# Minibinder design against bacterial thioredoxin

Target, bacterial thioredoxin: MLKIYKNYLATMGDRKIKVSCFQCGQTNYYPEDAGHKTVVCGRCRNPLPRPGDVVSVNSAQAVNLISHSSLPVLVDFYSDSCGPCLLMAPILDRLARRRAGELMVVKVDVERHQDLAAQLGITAVPTFIVFHRNAERGRVSGAMGEMDFSLWVARLA

Starting binder: DDELEEKLFELERQKRTLEETIALLGQNLKNPKNRKEYKAYKKKLKDVKKKIKEVKKEMKKAQ

Here is the predicted structure of the unmutated complex.
Amino acid sequence: MLKIYKNYLATMGDRKIKVSCFQCGQTNYYPEDAGHKTVVCGRCRNPLPRPGDVVSVNSAQAVNLISHSSLPVLVDFYSDSCGPCLLMAPILDRLARRRAGELMVVKVDVERHQDLAAQLGITAVPTFIVFHRNAERGRVSGAMGEMDFSLWVARLA
Amino acid sequence: DDELEEKLFELERQKRTLEETIALLGQNLKNPKNRKEYKAYKKKLKDVKKKIKEVKKEMKKAQ
């Protein structure tokens, strides 16, 4: 599936969308012309995230991405009861769409995944952390304006 | 060559990230910190574009 996509793109142009599988961390190339079709990981056959979507993930999925993603990963540690987190949601959505194929954006509910939140020392929400090549590149807590947030991410990823 | 294709992909990603950073900084060049970074990132973008050109040339030879 992904091999024929790679050859097909070379014929039709060089546009490909890199994504990381949430379940096994395998790098995949998502076809731009997939439309509404479900695209699956070439390694583990689980569904891949659509490039540009912000997806809630559990602790294991977050660790898999942090450990294995070849793309930078921006993680939003949030809570449903957090007003400032709600203000940041549309900012994350626009950033994820703008950076599709360049950055993975996911979010982790700290109330449902207290183990990971504790392990990473999350003491406030929202907290945003950028990971790349299995290393934390930086973190920031609290809501902020879209230009400042976008610039902060761009400096790290 | 898969190594050249991966190198090109990462360089193109860096190019797009630099372009976004430059655009964001360019919205307020009255700020001297933004102006200094703007100039630095424009220089880095030029270098990345040169590397992309070199990799594409190598890929053409390998075909």
């Amino acid at each position: 599936m992904l091999k024929i996509y790679k050859n097909y793109l070379a014929t039709m142009g060089d546009r490909k969308i890199k994504v990381s599988c949430f379940q096994c961390g395998q790098t995949n190339y998502y076809p731009e012309d997939a439309g509404h079709k479900t695209v699956v990981c070439g390694r583990c056959r689980n569904p891949l995230p659509r490039p540009g979507d912000v997806v809630s993930v559990n602790s294991a999925q977050a660790v898999n991405l942090i450990s294995h993603s070849s793309l930078p990963v921006l993680v939003d540690f949030y809570s449903d009861s957090c007003g400032p987190c709600l203000l940041m949601a549309p900012i994350l959505d626009r950033l994820a769409r703008r950076r599709a194929g360049e950055l993975m954006v996911v979010k982790v509910d700290v109330e449902r995944h207290q183990d990971l939140a504790a392990q990473l020392g999350i003491t406030a929400v929202p907290t945003f952390i950028v990971f790349h090549r299995n290393a934390e590149r930086g973190r920031v807590s609290g809501a902020m304006g879209e230009m400042d947030f976008s610039l902060w991410v761009a400096r790290l990823a | 060559d898969d190594e050249l294709e991966e190198k090109l992909f990462e360089l193109e990603r860096q190019k797009r990230t630099l372009e976004e950073t430059i655009a964001l900084l360019g919205q307020n060049l009255k700020n001297p910190k933004n102006r200094k970074e703007y100039k630095a990132y424009k220089k880095k973008l030029k270098d990345v574009k040169k590397k992309i050109k070199e990799v594409k040339k190598e890929m053409k030879k390998a075909q």

All structures and binding effects described here come from computation, and none is an experimental measurement.

## Trial 1: D2K/L24F

D2K/L24F ranks lower than the starting design. In the binder's first helix, Asp2 has no lasting target contact, while Leu24 rests against the target's Ser150 and Leu151. The variant cannot be placed reliably on the target. Phenylalanine may be too bulky here, but the two substitutions cannot be separated.

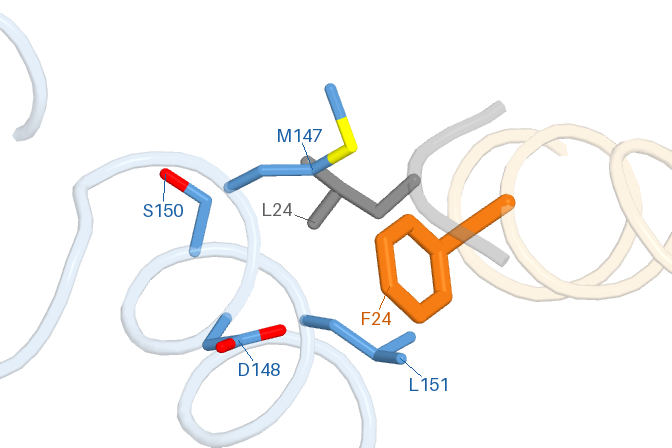
L24F near target Met147, Asp148, Ser150 and Leu151, with the old side chain gray, the new one orange and target residues blue. Dashes in these pictures mark polar contacts in a single prediction; only those that persist from model to model count as bonds in the text.

## Trial 2: R16I

R16I is predicted to be deleterious. Binder Arg16, in the first helix, lies against target Glu102 and forms a salt bridge with it. Isoleucine has neither the charge nor the reach to do this, which may explain why the binding mode becomes uncertain.

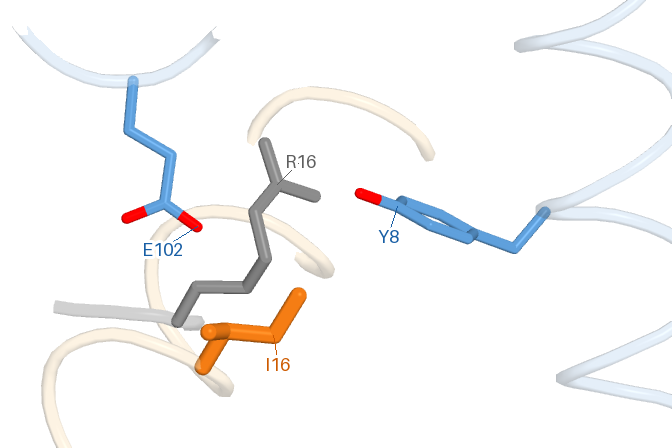
R16I with target Tyr8 and Glu102.

## Trial 3: F9L/R16K

F9L/R16K ranks lower. Binder Phe9 normally sits against target Lys18 and Leu71, and leucine offers them less surface. Lysine keeps the charge of binder Arg16 but may pair less well with target Glu102. Either change could account for the lack of a dependable modelled complex.

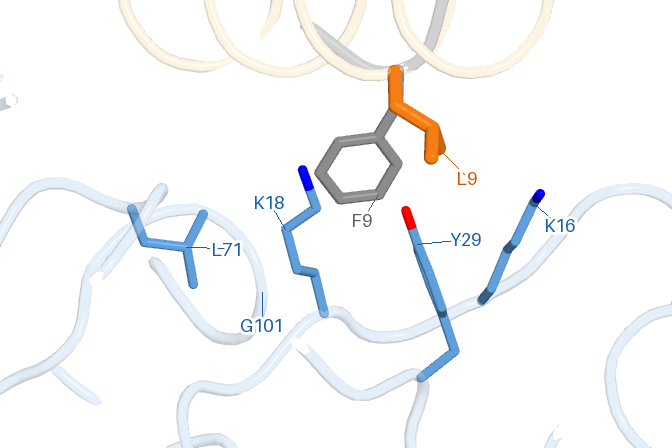
F9L overlaid on the parent's pose, with target Lys16, Lys18, Tyr29, Leu71 and Gly101.

## Trial 4: R16E

R16E also ranks lower, with no reliable placement. It puts a negative charge where the binder faced target Glu102. Together with R16I, this suggests that the arginine's salt bridge helps hold the first helix in position.

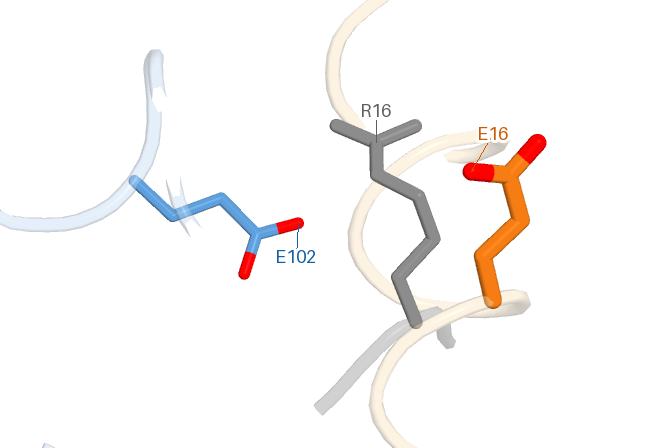
R16E with target Glu102.

## Trial 5: E10D/L25F

The pair E10D/L25F is predicted to be deleterious. Binder Glu10 only grazes target Arg133, while binder Leu25 makes a hydrophobic contact with target Leu151. With the acid shortened and the hydrophobic residue enlarged, the binder's position is uncertain, and neither substitution can be singled out.

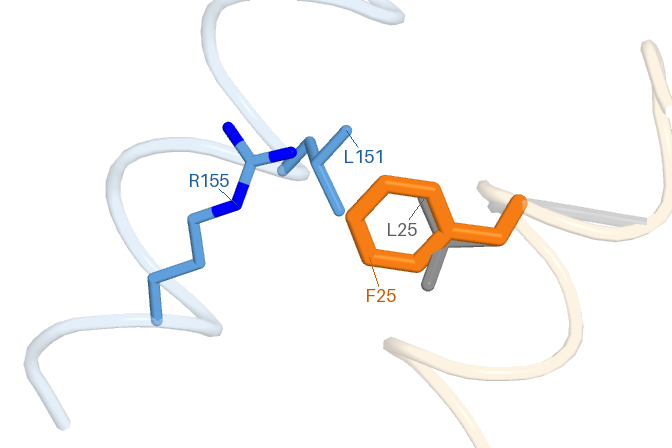
L25F overlaid on the parent's pose, with target Leu151 and Arg155.

## Trial 6: E20A

E20A ranks below the parent sequence. Binder Glu20 forms a salt bridge with Arg98, on a target helix that also carries Arg99. Alanine leaves this basic patch without its acidic partner, a likely reason that no convincing complex emerges.

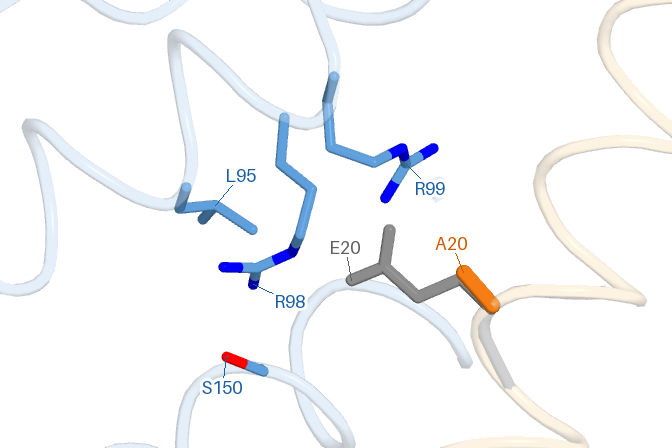
E20A overlaid on the parent's pose, with target Leu95, Arg98, Arg99 and Ser150.

## Trial 7: F9K/L24Q

F9K/L24Q is predicted to be deleterious. It makes two hydrophobic binder positions polar: Phe9, beside target Lys18 and Leu71, and Leu24, beside target Ser150 and Leu151. The variant has no trustworthy pose. Lost hydrophobic contact or repulsion from target Lys18 could each contribute.

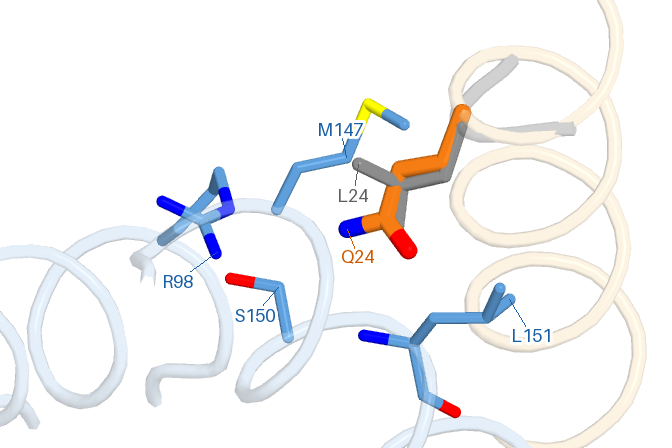
L24Q overlaid on the parent's pose, with target Arg98, Met147, Ser150 and Leu151.

## Trial 8: L25N

L25N is predicted to be neutral, and the parent sequence is kept. Binder Leu25 touches target Leu151, whereas the small, polar asparagine makes no consistent contact. The binder also adopts a different pose, so this result does not show that leucine is dispensable in the original one.

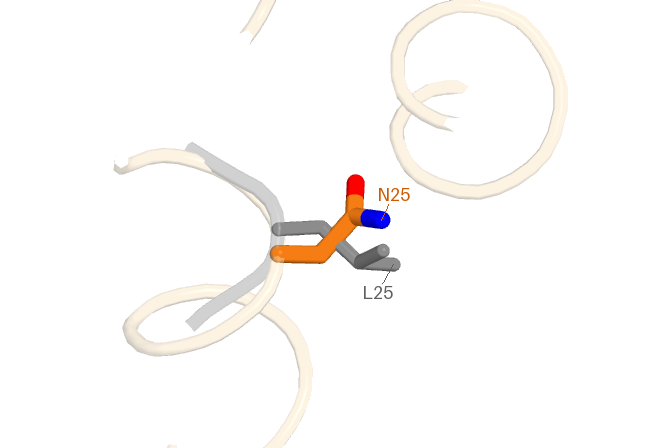
L25N with the parent binder overlaid on the new pose and no target residue near enough to draw.

## Trial 9: E6D/E37M

E6D/E37M ranks lower. Binder Glu6 forms a salt bridge with target Lys18, and Glu37, in the binder's second helix, forms another with target Arg155. Aspartate shortens the reach of one and methionine removes the charge of the other. The pose becomes uncertain, possibly through either change.

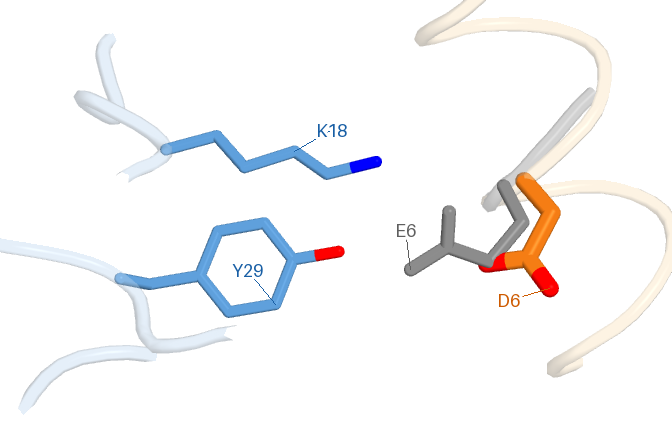
E6D overlaid on the parent's pose, with target Lys18 and Tyr29.

## Trial 10: E6R/L25M

E6R/L25M is predicted to be deleterious and yields no well-defined complex. Arginine at binder position 6 replaces the salt bridge to target Lys18 with a like charge, while methionine offers target Leu151 a more flexible partner. Charge reversal is a plausible cause, but it is not tested alone.

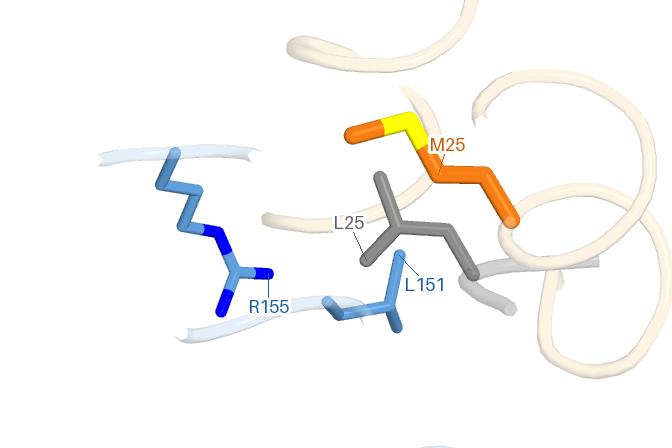
L25M with target Leu151 and Arg155.

## Trial 11: T17S/A40E

T17S/A40E ranks higher and becomes the parent sequence. Binder Thr17 hydrogen-bonds to target Arg99 and touches target Ala154. Serine instead hydrogen-bonds to the backbone of target Ala154 and Ala157, perhaps because losing a methyl group frees its hydroxyl to reorient. Binder position 40, in the second helix, makes no persistent target contact as either residue. The contacts point to serine, though the benefit is shown only for the pair.

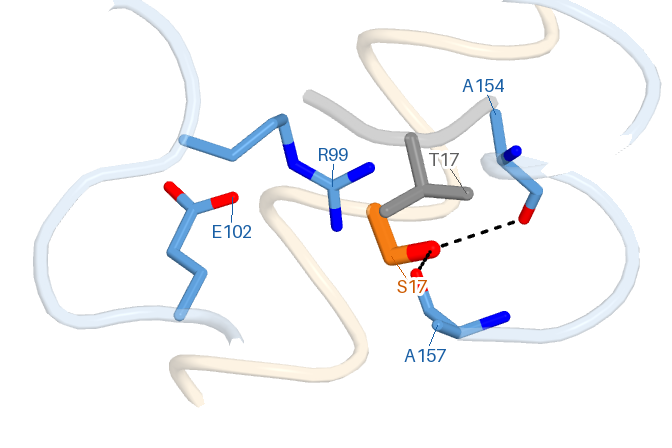
T17S with target Arg99, Glu102, Ala154 and Ala157.

## Trial 12: E19Q

E19Q ranks about level with the parent sequence and is not carried forward. Neither glutamate nor glutamine at this first-helix position engages the target consistently, so the charge appears to matter little.

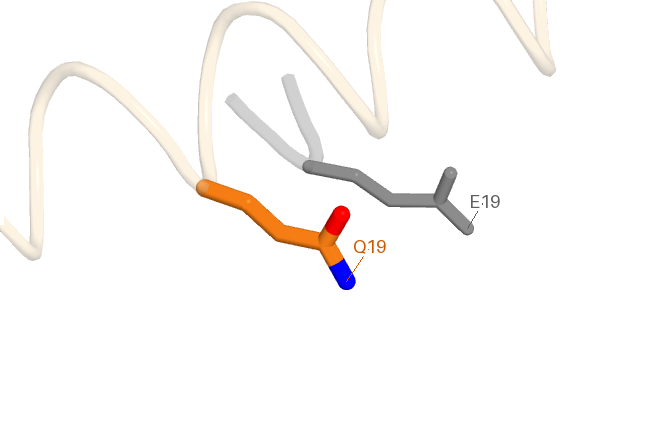
E19Q, with no target residue near enough to draw.

## Trial 13: E37Q

The substitution E37Q ranks lower. Binder Glu37's salt bridge with target Arg155 becomes a hydrogen bond. Glutamine is similar in size and still reaches the arginine, which suggests that the negative charge itself is valuable.

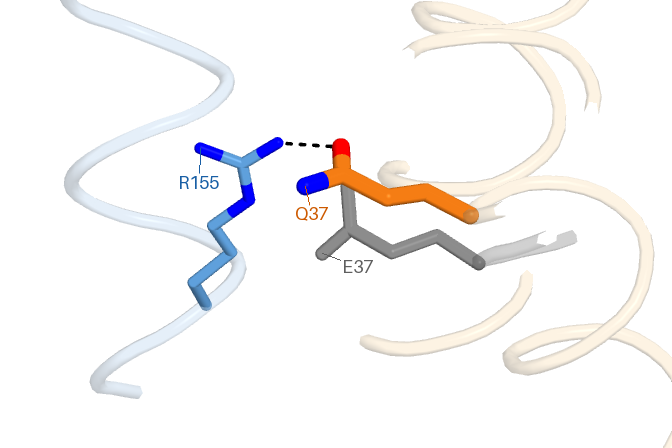
E37Q with target Arg155.

## Trial 14: T21V

T21V ranks much higher and joins the parent sequence. Binder Thr21 only brushes Leu151, Ala154 and Arg155 on the target's last helix, whereas valine settles against them. Exchanging a hydroxyl for a methyl preserves the shape and probably suits this largely nonpolar surface.

Elsewhere, binder Phe9 gains contact with target Ile17, and binder Arg16 with target Tyr8. Binder Ser17 trades its hydrogen bond to the backbone of target Ala154 for one to target Arg99.

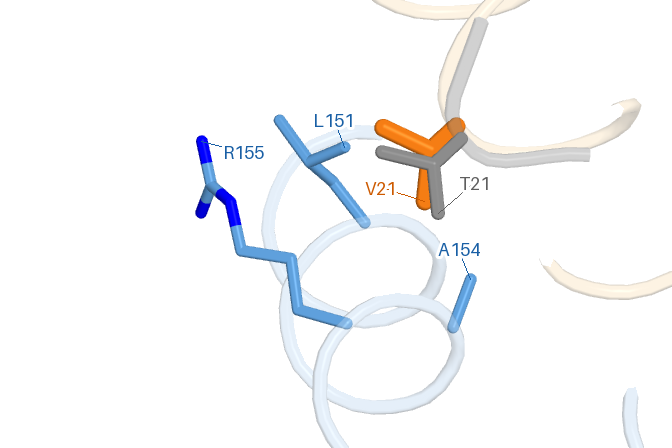
T21V with target Leu151, Ala154 and Arg155.

## Trial 15: Q27W

Q27W is predicted to be deleterious. Binder Gln27 lies against target Met147, and tryptophan keeps this contact without gaining another. Farther back along the helix, binder Phe9 loses target Lys16 and Ile17, so the large ring may shift how the helix sits.

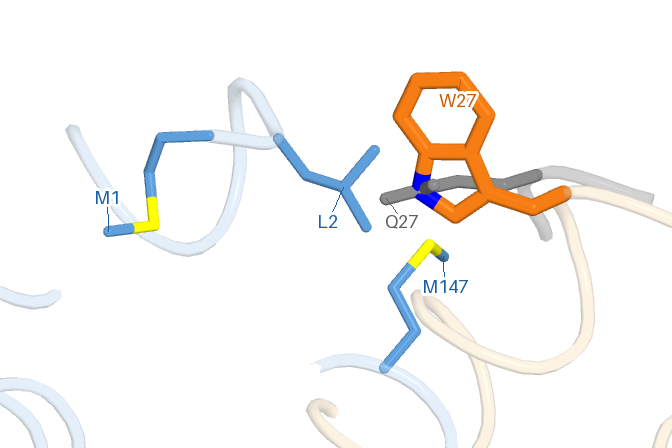
Q27W with target Met1, Leu2 and Met147.

## Trial 16: L24P

L24P ranks far lower. Binder Leu24's close contact with target Ser150 and Leu151 gives way to glancing contact with target Met147 and Leu151. Proline also lacks the amide hydrogen needed within a helix and probably distorts it.

Binder Phe9 again loses target Lys16 and Ile17. Binder Ser17 regains its bond to the backbone of target Ala154, binder Glu20 meets target Arg99, and binder Arg16 moves away from the like charge of target Arg15, but these changes evidently do not compensate.

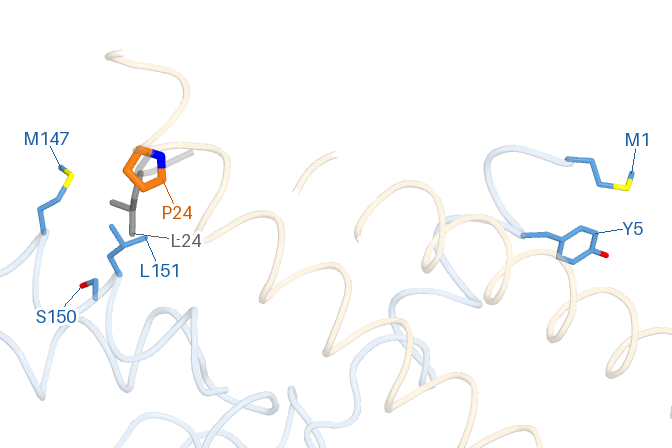
L24P with target Met1, Tyr5, Met147, Ser150 and Leu151.

## Trial 17: A23L

A23L is predicted to be beneficial and is kept. Binder Ala23 reaches only target Ile4, while leucine also meets Tyr5 and Tyr8 on the same target helix, probably covering its hydrophobic face more fully. Binder Glu20 now lies against target Tyr5 and hydrogen-bonds to it, and binder Arg16 shifts its packing from target Tyr8 to Met12.

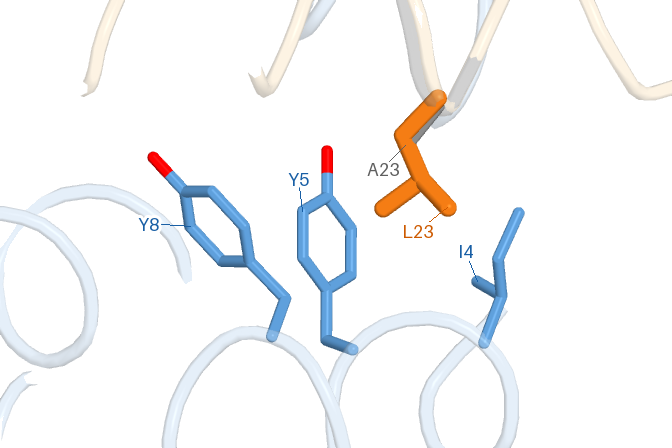
A23L with target Ile4, Tyr5 and Tyr8.

## The final design and what the target wants

The best design carries T17S/T21V/A23L/A40E. It ranks far higher than the starting binder, and its interface is predicted with confidence.

Final binder: DDELEEKLFELERQKRSLEEVILLLGQNLKNPKNRKEYKEYKKKLKDVKKKIKEVKKEMKKAQ

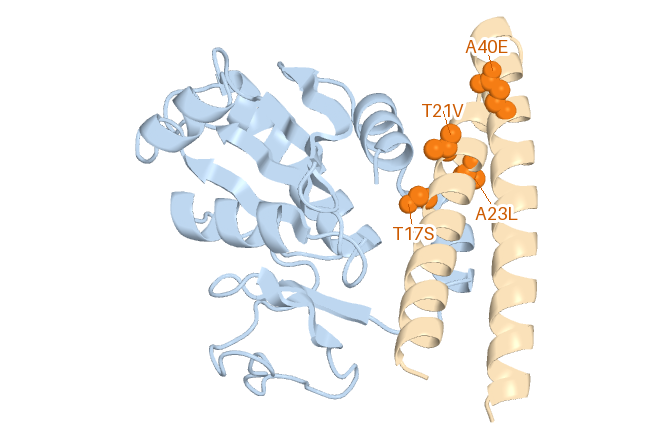
The final complex, with the target pale blue, the binder pale orange and the side chains that differ from the start as orange spheres.

The predictions favor a binder whose first helix presents aliphatic side chains to two target helices. Binder Val21 covers target Leu151, Ala154 and Arg155 and gives the largest gain. Binder Leu23 covers target Ile4, Tyr5 and Tyr8, and binder Leu24 meets target Ser150 and Leu151. Binder Phe9 adds an aromatic contact with target Lys16, Ile17, Lys18 and Leu71, although it is never varied alone.

Around these, the predictions favor complementary charges: binder Arg16 for target Glu102, binder Glu20 for target Arg98 and Arg99, and binder Glu37 for target Arg155. Binder Glu6 pairs with target Lys18, but its importance is less certain. At binder position 17, a small hydroxyl side chain can bond to target Arg99 and the Ala157 backbone, and serine is favored in combination with binder Glu40.

On this computed evidence, avoid removing the charge at binder positions 16, 20 or 37, and avoid proline at 24 and tryptophan at 27. Binder position 19 tolerates glutamine, while asparagine at 25 is tolerated only with a change of pose.